A nanobody against a helical surface of a Pol polyprotein

The surface covered by the binder was largely helical, with acidic side chains lying beside leucines, threonines and a tyrosine. It belonged to a Homburgvirus sequence annotated as retrovirus-related Pol polyprotein from transposon TNT 1-94, possibly a single domain of that protein.

Target sequence: MQENNLSLVVRKLHDDIEDLETRILGLTGIVEEDTIQELLELLAPVYEAEIFIRGYAAKDLDNHVK

Starting nanobody: EVQLVESGGGLVQPGGSLTLSCAASGFLSDNSVDAWYRQAPGKKRELVAFIRHGGRTDYMDSVKGRFTISRDNAKNSVYLQMNSLRAEDTAVYYCAALNRGLGRLSWGQGTLVTVSS

Every structure and binding effect described here was predicted by computation, not measured. Each variant was made from the best design so far, called the reference, and compared with it. Residues belong to the binder unless marked as the target's, and numbering runs sequentially along each chain rather than by an antibody scheme.

1. The first variant changed Val33 to Glu in CDR1, and Leu102 to Phe and Arg104 to Tyr in CDR3. Val33 had rested on target Leu25, while the other two grazed target Glu41 and Gln37, respectively. Predicted affinity decreased sharply, and no reliable pose emerged. A carboxylate may have suited this partly acidic, partly nonpolar surface poorly, but its effect was not isolated.

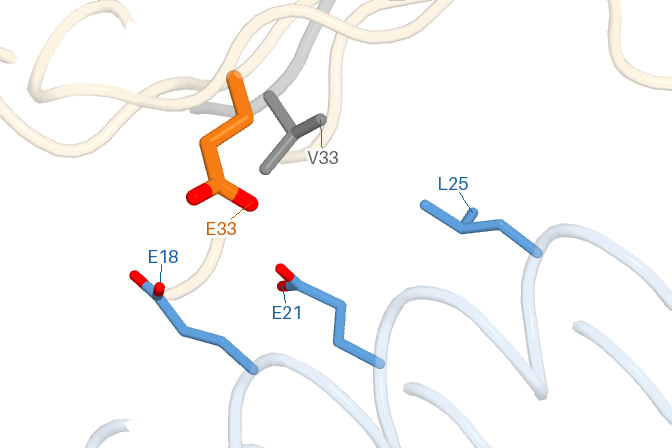
Val33 to Glu near target Glu18, Glu21 and Leu25, with the old side chain gray, the new one orange and target residues blue. Each close-up shows one of several predicted models, with close polar atoms joined by dashes; the description keeps to bonds found in a majority of the models.

2. Gly103, whose backbone hydrogen-bonded to target Gln37, was changed to Ala. The variant ranked worse and could not be placed with confidence. The added methyl group may have restricted CDR3 unfavorably in this particular sequence.

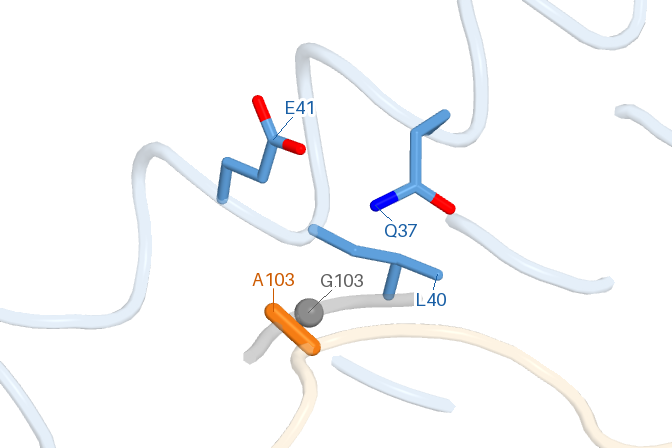
Gly103 to Ala beside target Gln37, Leu40 and Glu41.

3. Gly103 to Ala was combined with Asp34 to Thr in CDR1 and Phe50 to Tyr in CDR2. Gly103 had bonded to target Gln37 and Phe50 had lain against target Thr22, while Asp34 had no stable partner. Predicted binding was improved, and this became the reference. Ala103 and Tyr50 kept the old contacts, and Arg52 gained a salt bridge to target Asp19, although some framework contacts were lost. Since Ala103 alone had been unfavorable, the gain probably required another edit, perhaps the removal of negative charge from a binder facing an acidic target.

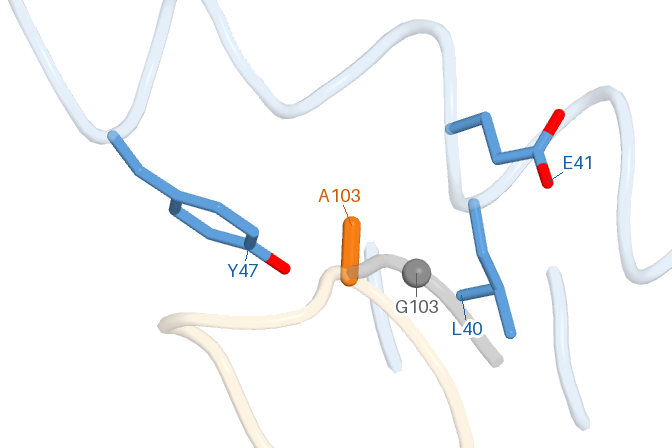
Gly103 to Ala with target Leu40, Glu41 and Tyr47.

4. Three edits fell in CDR2: Tyr50 to Arg, Arg52 to Tyr and His53 to Arg. Tyr50 had touched target Thr22, Arg52 had formed salt bridges with target Glu18 and Asp19, and the His53 backbone had bonded to that same glutamate. The modelled interaction got much weaker. No dependable pose was found, but arginines at neighboring positions apparently could not stand in for Arg52.

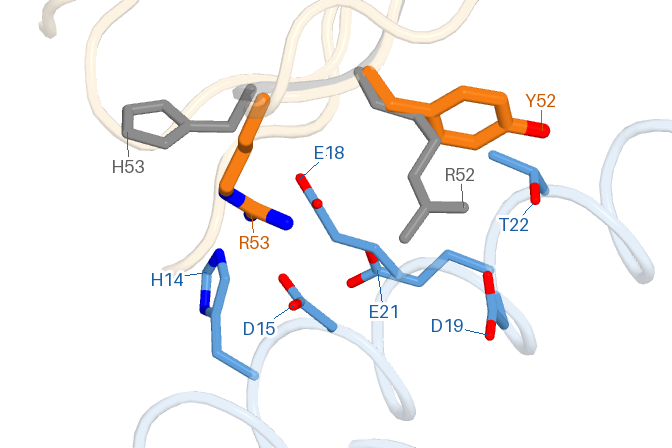
Arg52 to Tyr and His53 to Arg, overlaid on the reference pose near target His14, Glu18 and Asp19.

5. Val33 to Ile and Tyr50 to Phe altered two residues touching target Thr22, while His53 to Ala altered one whose backbone bonded to target Glu18. Predicted affinity was far lower, and the binding geometry was uncertain. Isoleucine may have crowded the helix, or the tyrosine hydroxyl may have mattered.

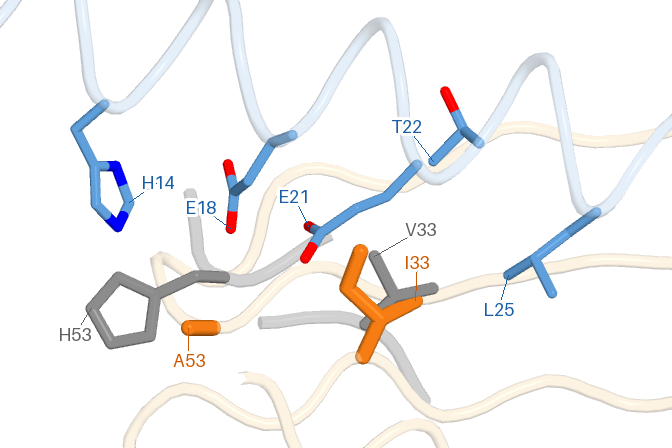
Val33 to Ile and His53 to Ala near target His14, Glu18 and Thr22.

6. Tyr50 to His, beside target Thr22, accompanied Arg52 to Ser and Arg100 to Ser. Arg52 had paired with target Glu18 and Asp19, and Arg100, in CDR3, with target Glu21 and Glu50. This variant ranked far worse and lacked a credible pose. Removing two positive charges plausibly reduced attraction to the acidic surface.

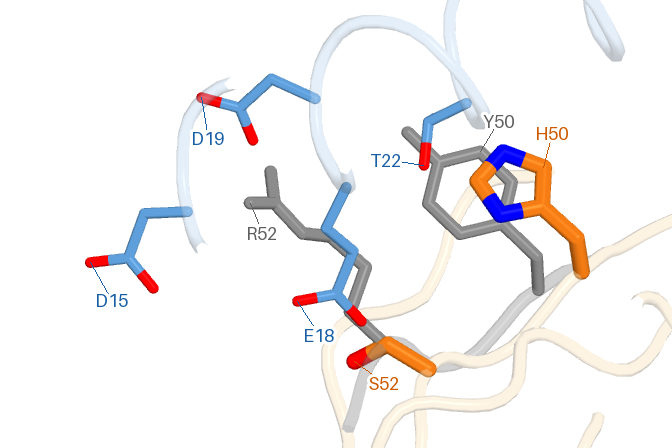
Arg52 to Ser and Tyr50 to His near target Glu18, Asp19 and Thr22.

7. The same salt-bridging residues were edited, Arg52 to Lys and Arg100 to Phe, along with Leu105 to Tyr at a contact with target Leu25. Predicted binding was greatly reduced, with no trustworthy placement. The two new rings may have been too bulky, and lysine may have been an incomplete substitute for arginine.

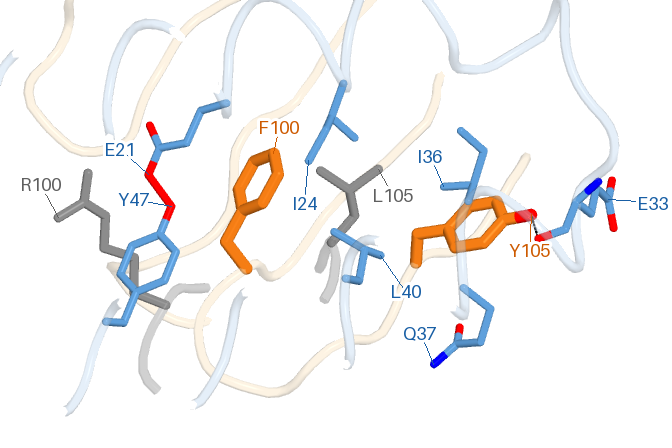
Arg100 to Phe and Leu105 to Tyr among target Glu21, Gln37, Leu40 and Tyr47.

8. Arg52 to Phe, His53 to Gln and Gly54 to His replaced residues that met target Glu18 through a salt bridge, a backbone hydrogen bond and a glancing contact, respectively. Predicted affinity decreased steeply. Phe52 still lay against target Glu18 and Thr22, and His54 hydrogen-bonded to the glutamate, but Gln53 had no lasting contact. Packing probably could not repay the loss of the Arg52 salt bridges, even with Arg56 now reaching target Glu18.

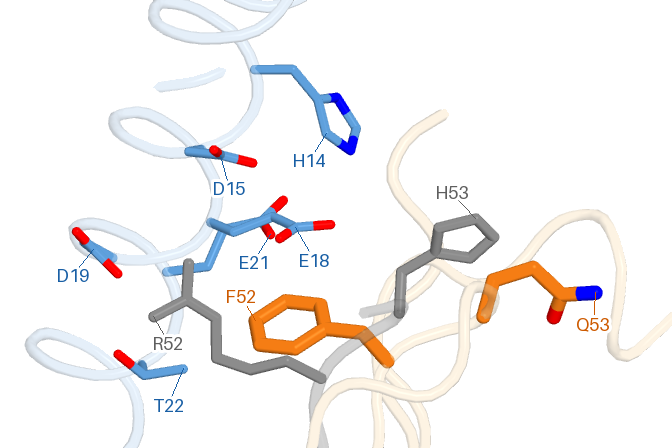
Arg52 to Phe and His53 to Gln facing target Asp15, Glu18, Asp19 and Thr22.

9. Ser32 to His in CDR1 was joined by Arg100 to Ser and Arg104 to Leu. Ser32 had no regular partner, Arg100 had paired with target Glu21 and Glu50, and Arg104 had brushed target Gln37. The modelled interaction got far weaker. Without a reliable pose the cause was unclear, although two positive charges had again been removed.

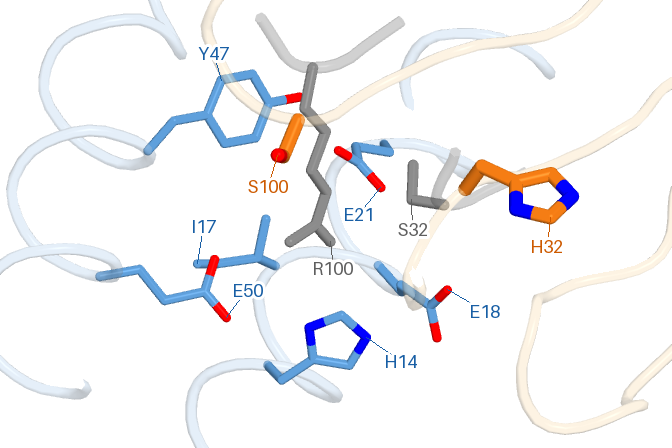
Arg100 to Ser and Ser32 to His, overlaid on the reference pose near target Glu18, Glu21 and Glu50.

10. His53, which bonded to target Glu18 through its backbone, was changed to Ser. Predicted affinity increased, and the edit was carried forward. Serine kept the backbone bond and added hydrogen bonds to target His14 and Glu18, while Val33 gained contact with that glutamate. A small hydroxyl side chain seemed to fit these polar partners better than an imidazole ring.

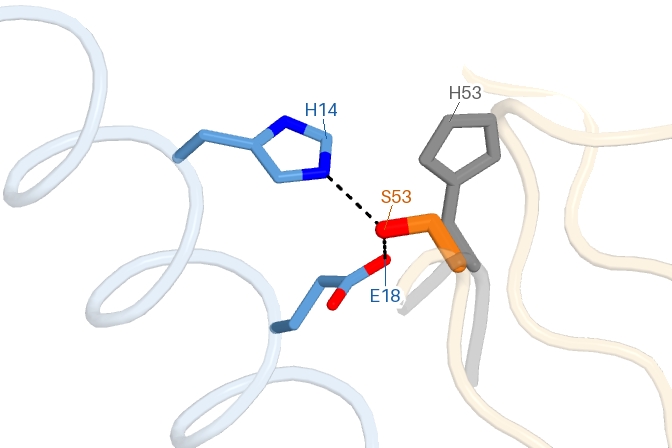
His53 to Ser beside target His14 and Glu18.

11. Ser29 to Val in CDR1 came with Leu98 to Val and Arg100 to Ser in CDR3. Ser29 had made no persistent contact, Leu98 had touched target Glu21 and Leu40, and Arg100 had lain on target Tyr47 while forming its salt bridges. The variant ranked better and became the reference. Val98 retained target Glu21, Ser100 retained target Tyr47, and Arg56 gained a salt bridge to target Asp19. The Arg100 salt bridges were thus dispensable here, although no single edit could be credited.

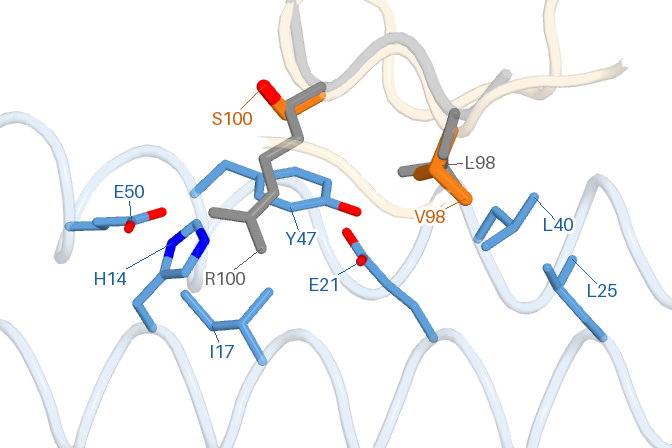
Arg100 to Ser and Leu98 to Val near target Glu21, Leu40, Tyr47 and Glu50.

12. Tyr50 to Phe, Val98 to Leu and Ser100 to Arg restored starting residues at contacts with target Thr22, Glu21 and Tyr47, respectively. Predicted binding was reduced. Arg100 recovered its salt bridges, but Arg52 lost its hold on target Glu18 and the backbone of target Asp15, which may have outweighed that gain.

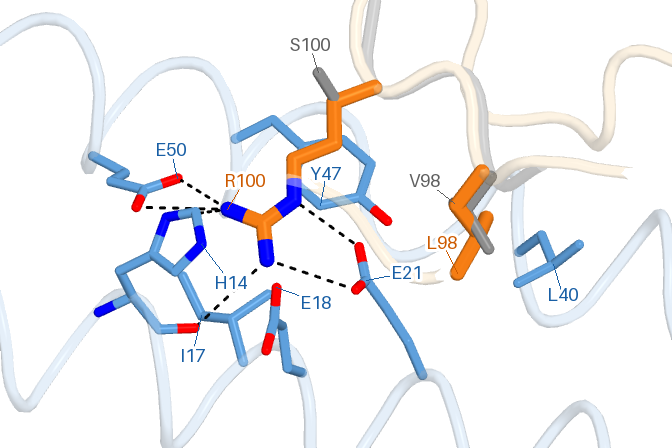
Ser100 to Arg and Val98 to Leu near target His14, Glu21, Leu40 and Tyr47.

13. The edits were Ser32 to Lys, Arg52 to Lys and Ser100 to Ile. Ser32 had skimmed target Glu18, Arg52 had engaged target Asp15, Glu18, Asp19 and Thr22, and Ser100 had touched target Tyr47. Predicted affinity was lower. Lys52 formed salt bridges with target Asp15 and Asp19 but not Glu18, and Ile100 found no steady partner. Charge alone may not have replaced arginine's broad, planar guanidinium group.

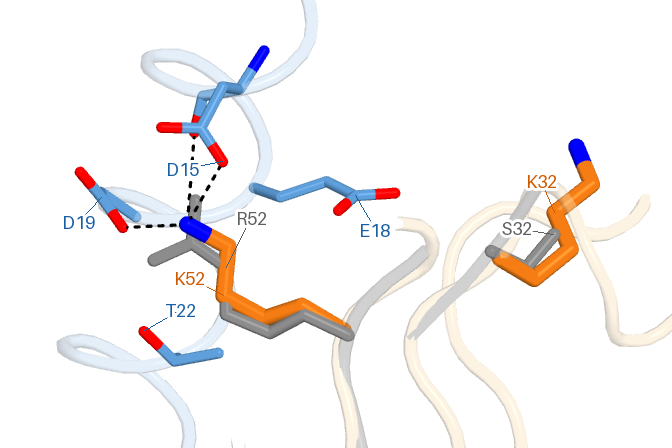
Arg52 to Lys and Ser32 to Lys facing target Asp15, Glu18 and Asp19.

14. Asn31, a CDR1 residue in marginal contact with target His14 and Glu18, was changed to Phe. Predicted binding was essentially unchanged, so the reference stayed. The ring lay against target His14 and Arg54, and the backbone bonded to the histidine. These peripheral contacts apparently brought little net benefit.

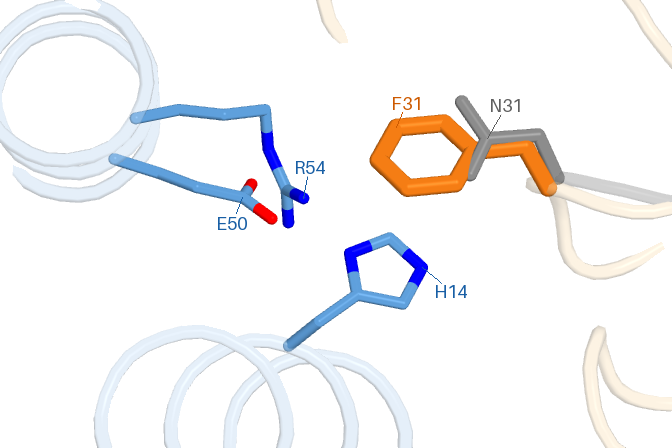
Asn31 to Phe near target His14, Glu50 and Arg54.

15. Arg104, which only grazed target Gln37 and Leu40, was changed to Tyr. The variant ranked far worse. The contacts did not explain this, since Tyr104 packed against target Gln37 and Leu105 gained a backbone bond to it. Arginine may have contributed long-range attraction or supported the shape of CDR3.

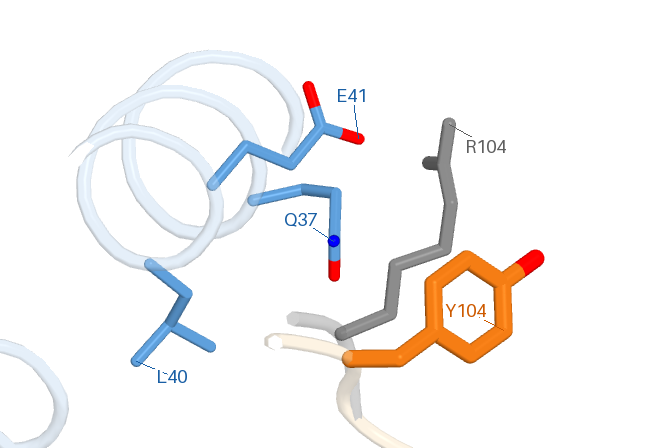
Arg104 to Tyr beside target Gln37, Leu40 and Glu41.

16. Tyr50 to Phe and Val98 to Leu, at contacts with target Thr22 and Glu21, were combined with Asn99 to Ile, which replaced a residue with no stable target partner. Predicted affinity was much lower. Leu98 reached target Leu40 and Ile99 remained unengaged, while packing was lost between Arg52 and target Asp19 and between Ala103 and target Ala44. Sharing two edits with variant 12 cast suspicion on Phe50 or Leu98, although Ile99 may also have disturbed the loop.

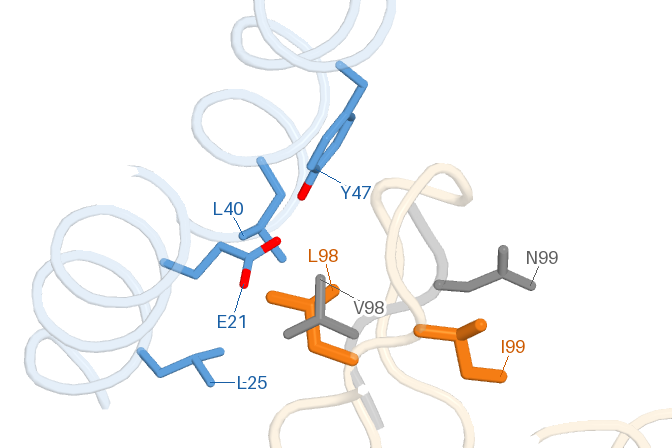
Val98 to Leu and Asn99 to Ile near target Glu21, Leu25 and Leu40.

17. Ser100, resting against target Tyr47, was changed to Arg alone. Predicted affinity stayed about level, and serine was retained. Arginine formed salt bridges with target Glu21 and Glu50 and hydrogen bonds with target His14, but the cost of desolvating and ordering it may have cancelled their benefit. This suggested that the loss in variant 12 involved its other edits.

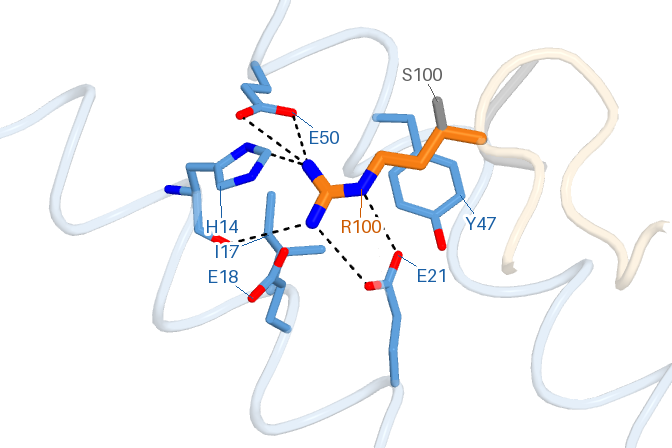
Ser100 to Arg among target His14, Glu21, Tyr47 and Glu50.

18. Arg52 to Leu, Val98 to Ile and Arg104 to Ser were made together. Arg52 had bridged target Glu18 and Asp19, Val98 had touched target Glu21, and Arg104 had brushed target Gln37 and Leu40. The modelled interaction got much weaker, leaving no convincing pose. Given the earlier variants, loss of the arginines was the likeliest cause.

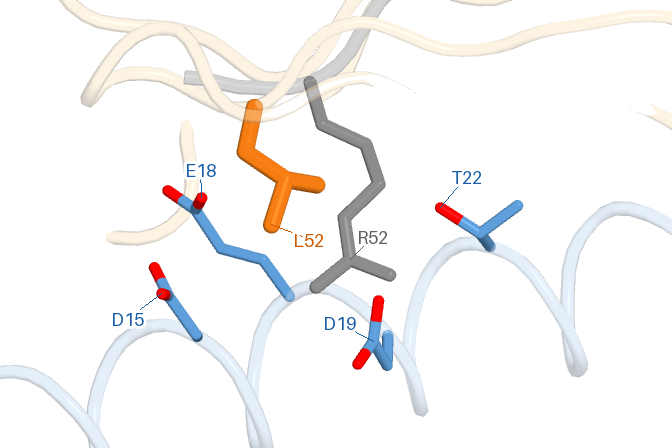
Arg52 to Leu facing target Asp15, Glu18, Asp19 and Thr22.

19. This variant carried Asn31 to Tyr, Ser53 to Thr and Ala103 to Trp. Target His14 and Glu18 had been grazed by Asn31 and hydrogen-bonded by Ser53, while Ala103 had sat against target Ala44 and Tyr47. Predicted binding was sharply reduced. Trp103 additionally reached target Glu21 and Leu43, Tyr31 made no steady contact, and Thr53 lost the backbone bond to target Glu18. Val33 also parted from target Thr22, so the large indole may have shifted the binder.

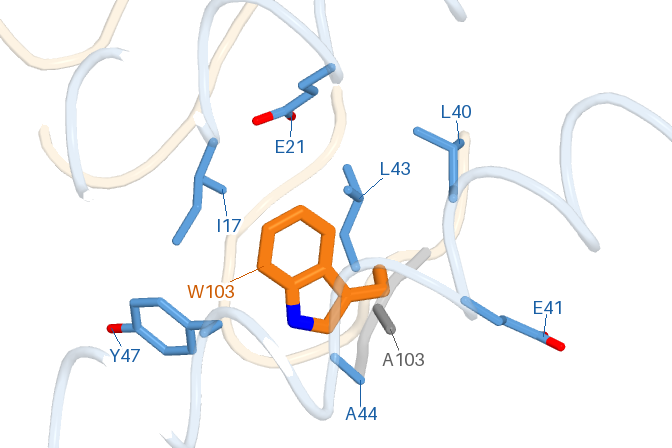
Ala103 to Trp among target Glu21, Leu43, Ala44 and Tyr47.

The best design was variant 11, which carried Ser29 to Val, Asp34 to Thr, Phe50 to Tyr, His53 to Ser, Leu98 to Val, Arg100 to Ser and Gly103 to Ala. It ranked far better than the start, and its interface was predicted with moderate confidence.

Final sequence: EVQLVESGGGLVQPGGSLTLSCAASGFLVDNSVTAWYRQAPGKKRELVAYIRSGGRTDYMDSVKGRFTISRDNAKNSVYLQMNSLRAEDTAVYYCAAVNSGLARLSWGQGTLVTVSS

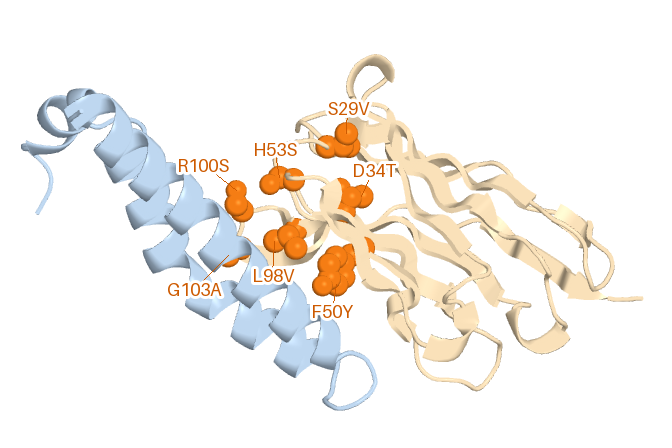
The final complex, with the target pale blue, the binder pale orange and side chains that differ from the start shown as orange spheres.

The predictions favored a CDR2 matched to the target's acidic helix: arginine at 52 for target Glu18 and Asp19, supported by Arg56, and a small hydrogen-bonding serine at 53 for target His14 and Glu18. Ser53 was the only edit to improve predicted binding alone. Every variant lacking Arg52 ranked worse, although each also carried other edits.

Around this polar center, the favored design placed Val33 and Tyr50 against target Thr22, compact Val98 against target Glu21, and Ala103 against target Ala44 and Tyr47, though these preferences emerged only in combinations. Leu105 and framework Leu47 covered target Leu25, and framework Tyr37 met target Thr28. Position 100 accepted serine or arginine, and position 31 asparagine or phenylalanine.

The predictions argued against replacing Arg52 or the lightly contacting Arg104 and, less directly, against an acid at 33 or bulky rings at 103 and 105. Extra contacts alone were a poor guide to higher predicted affinity.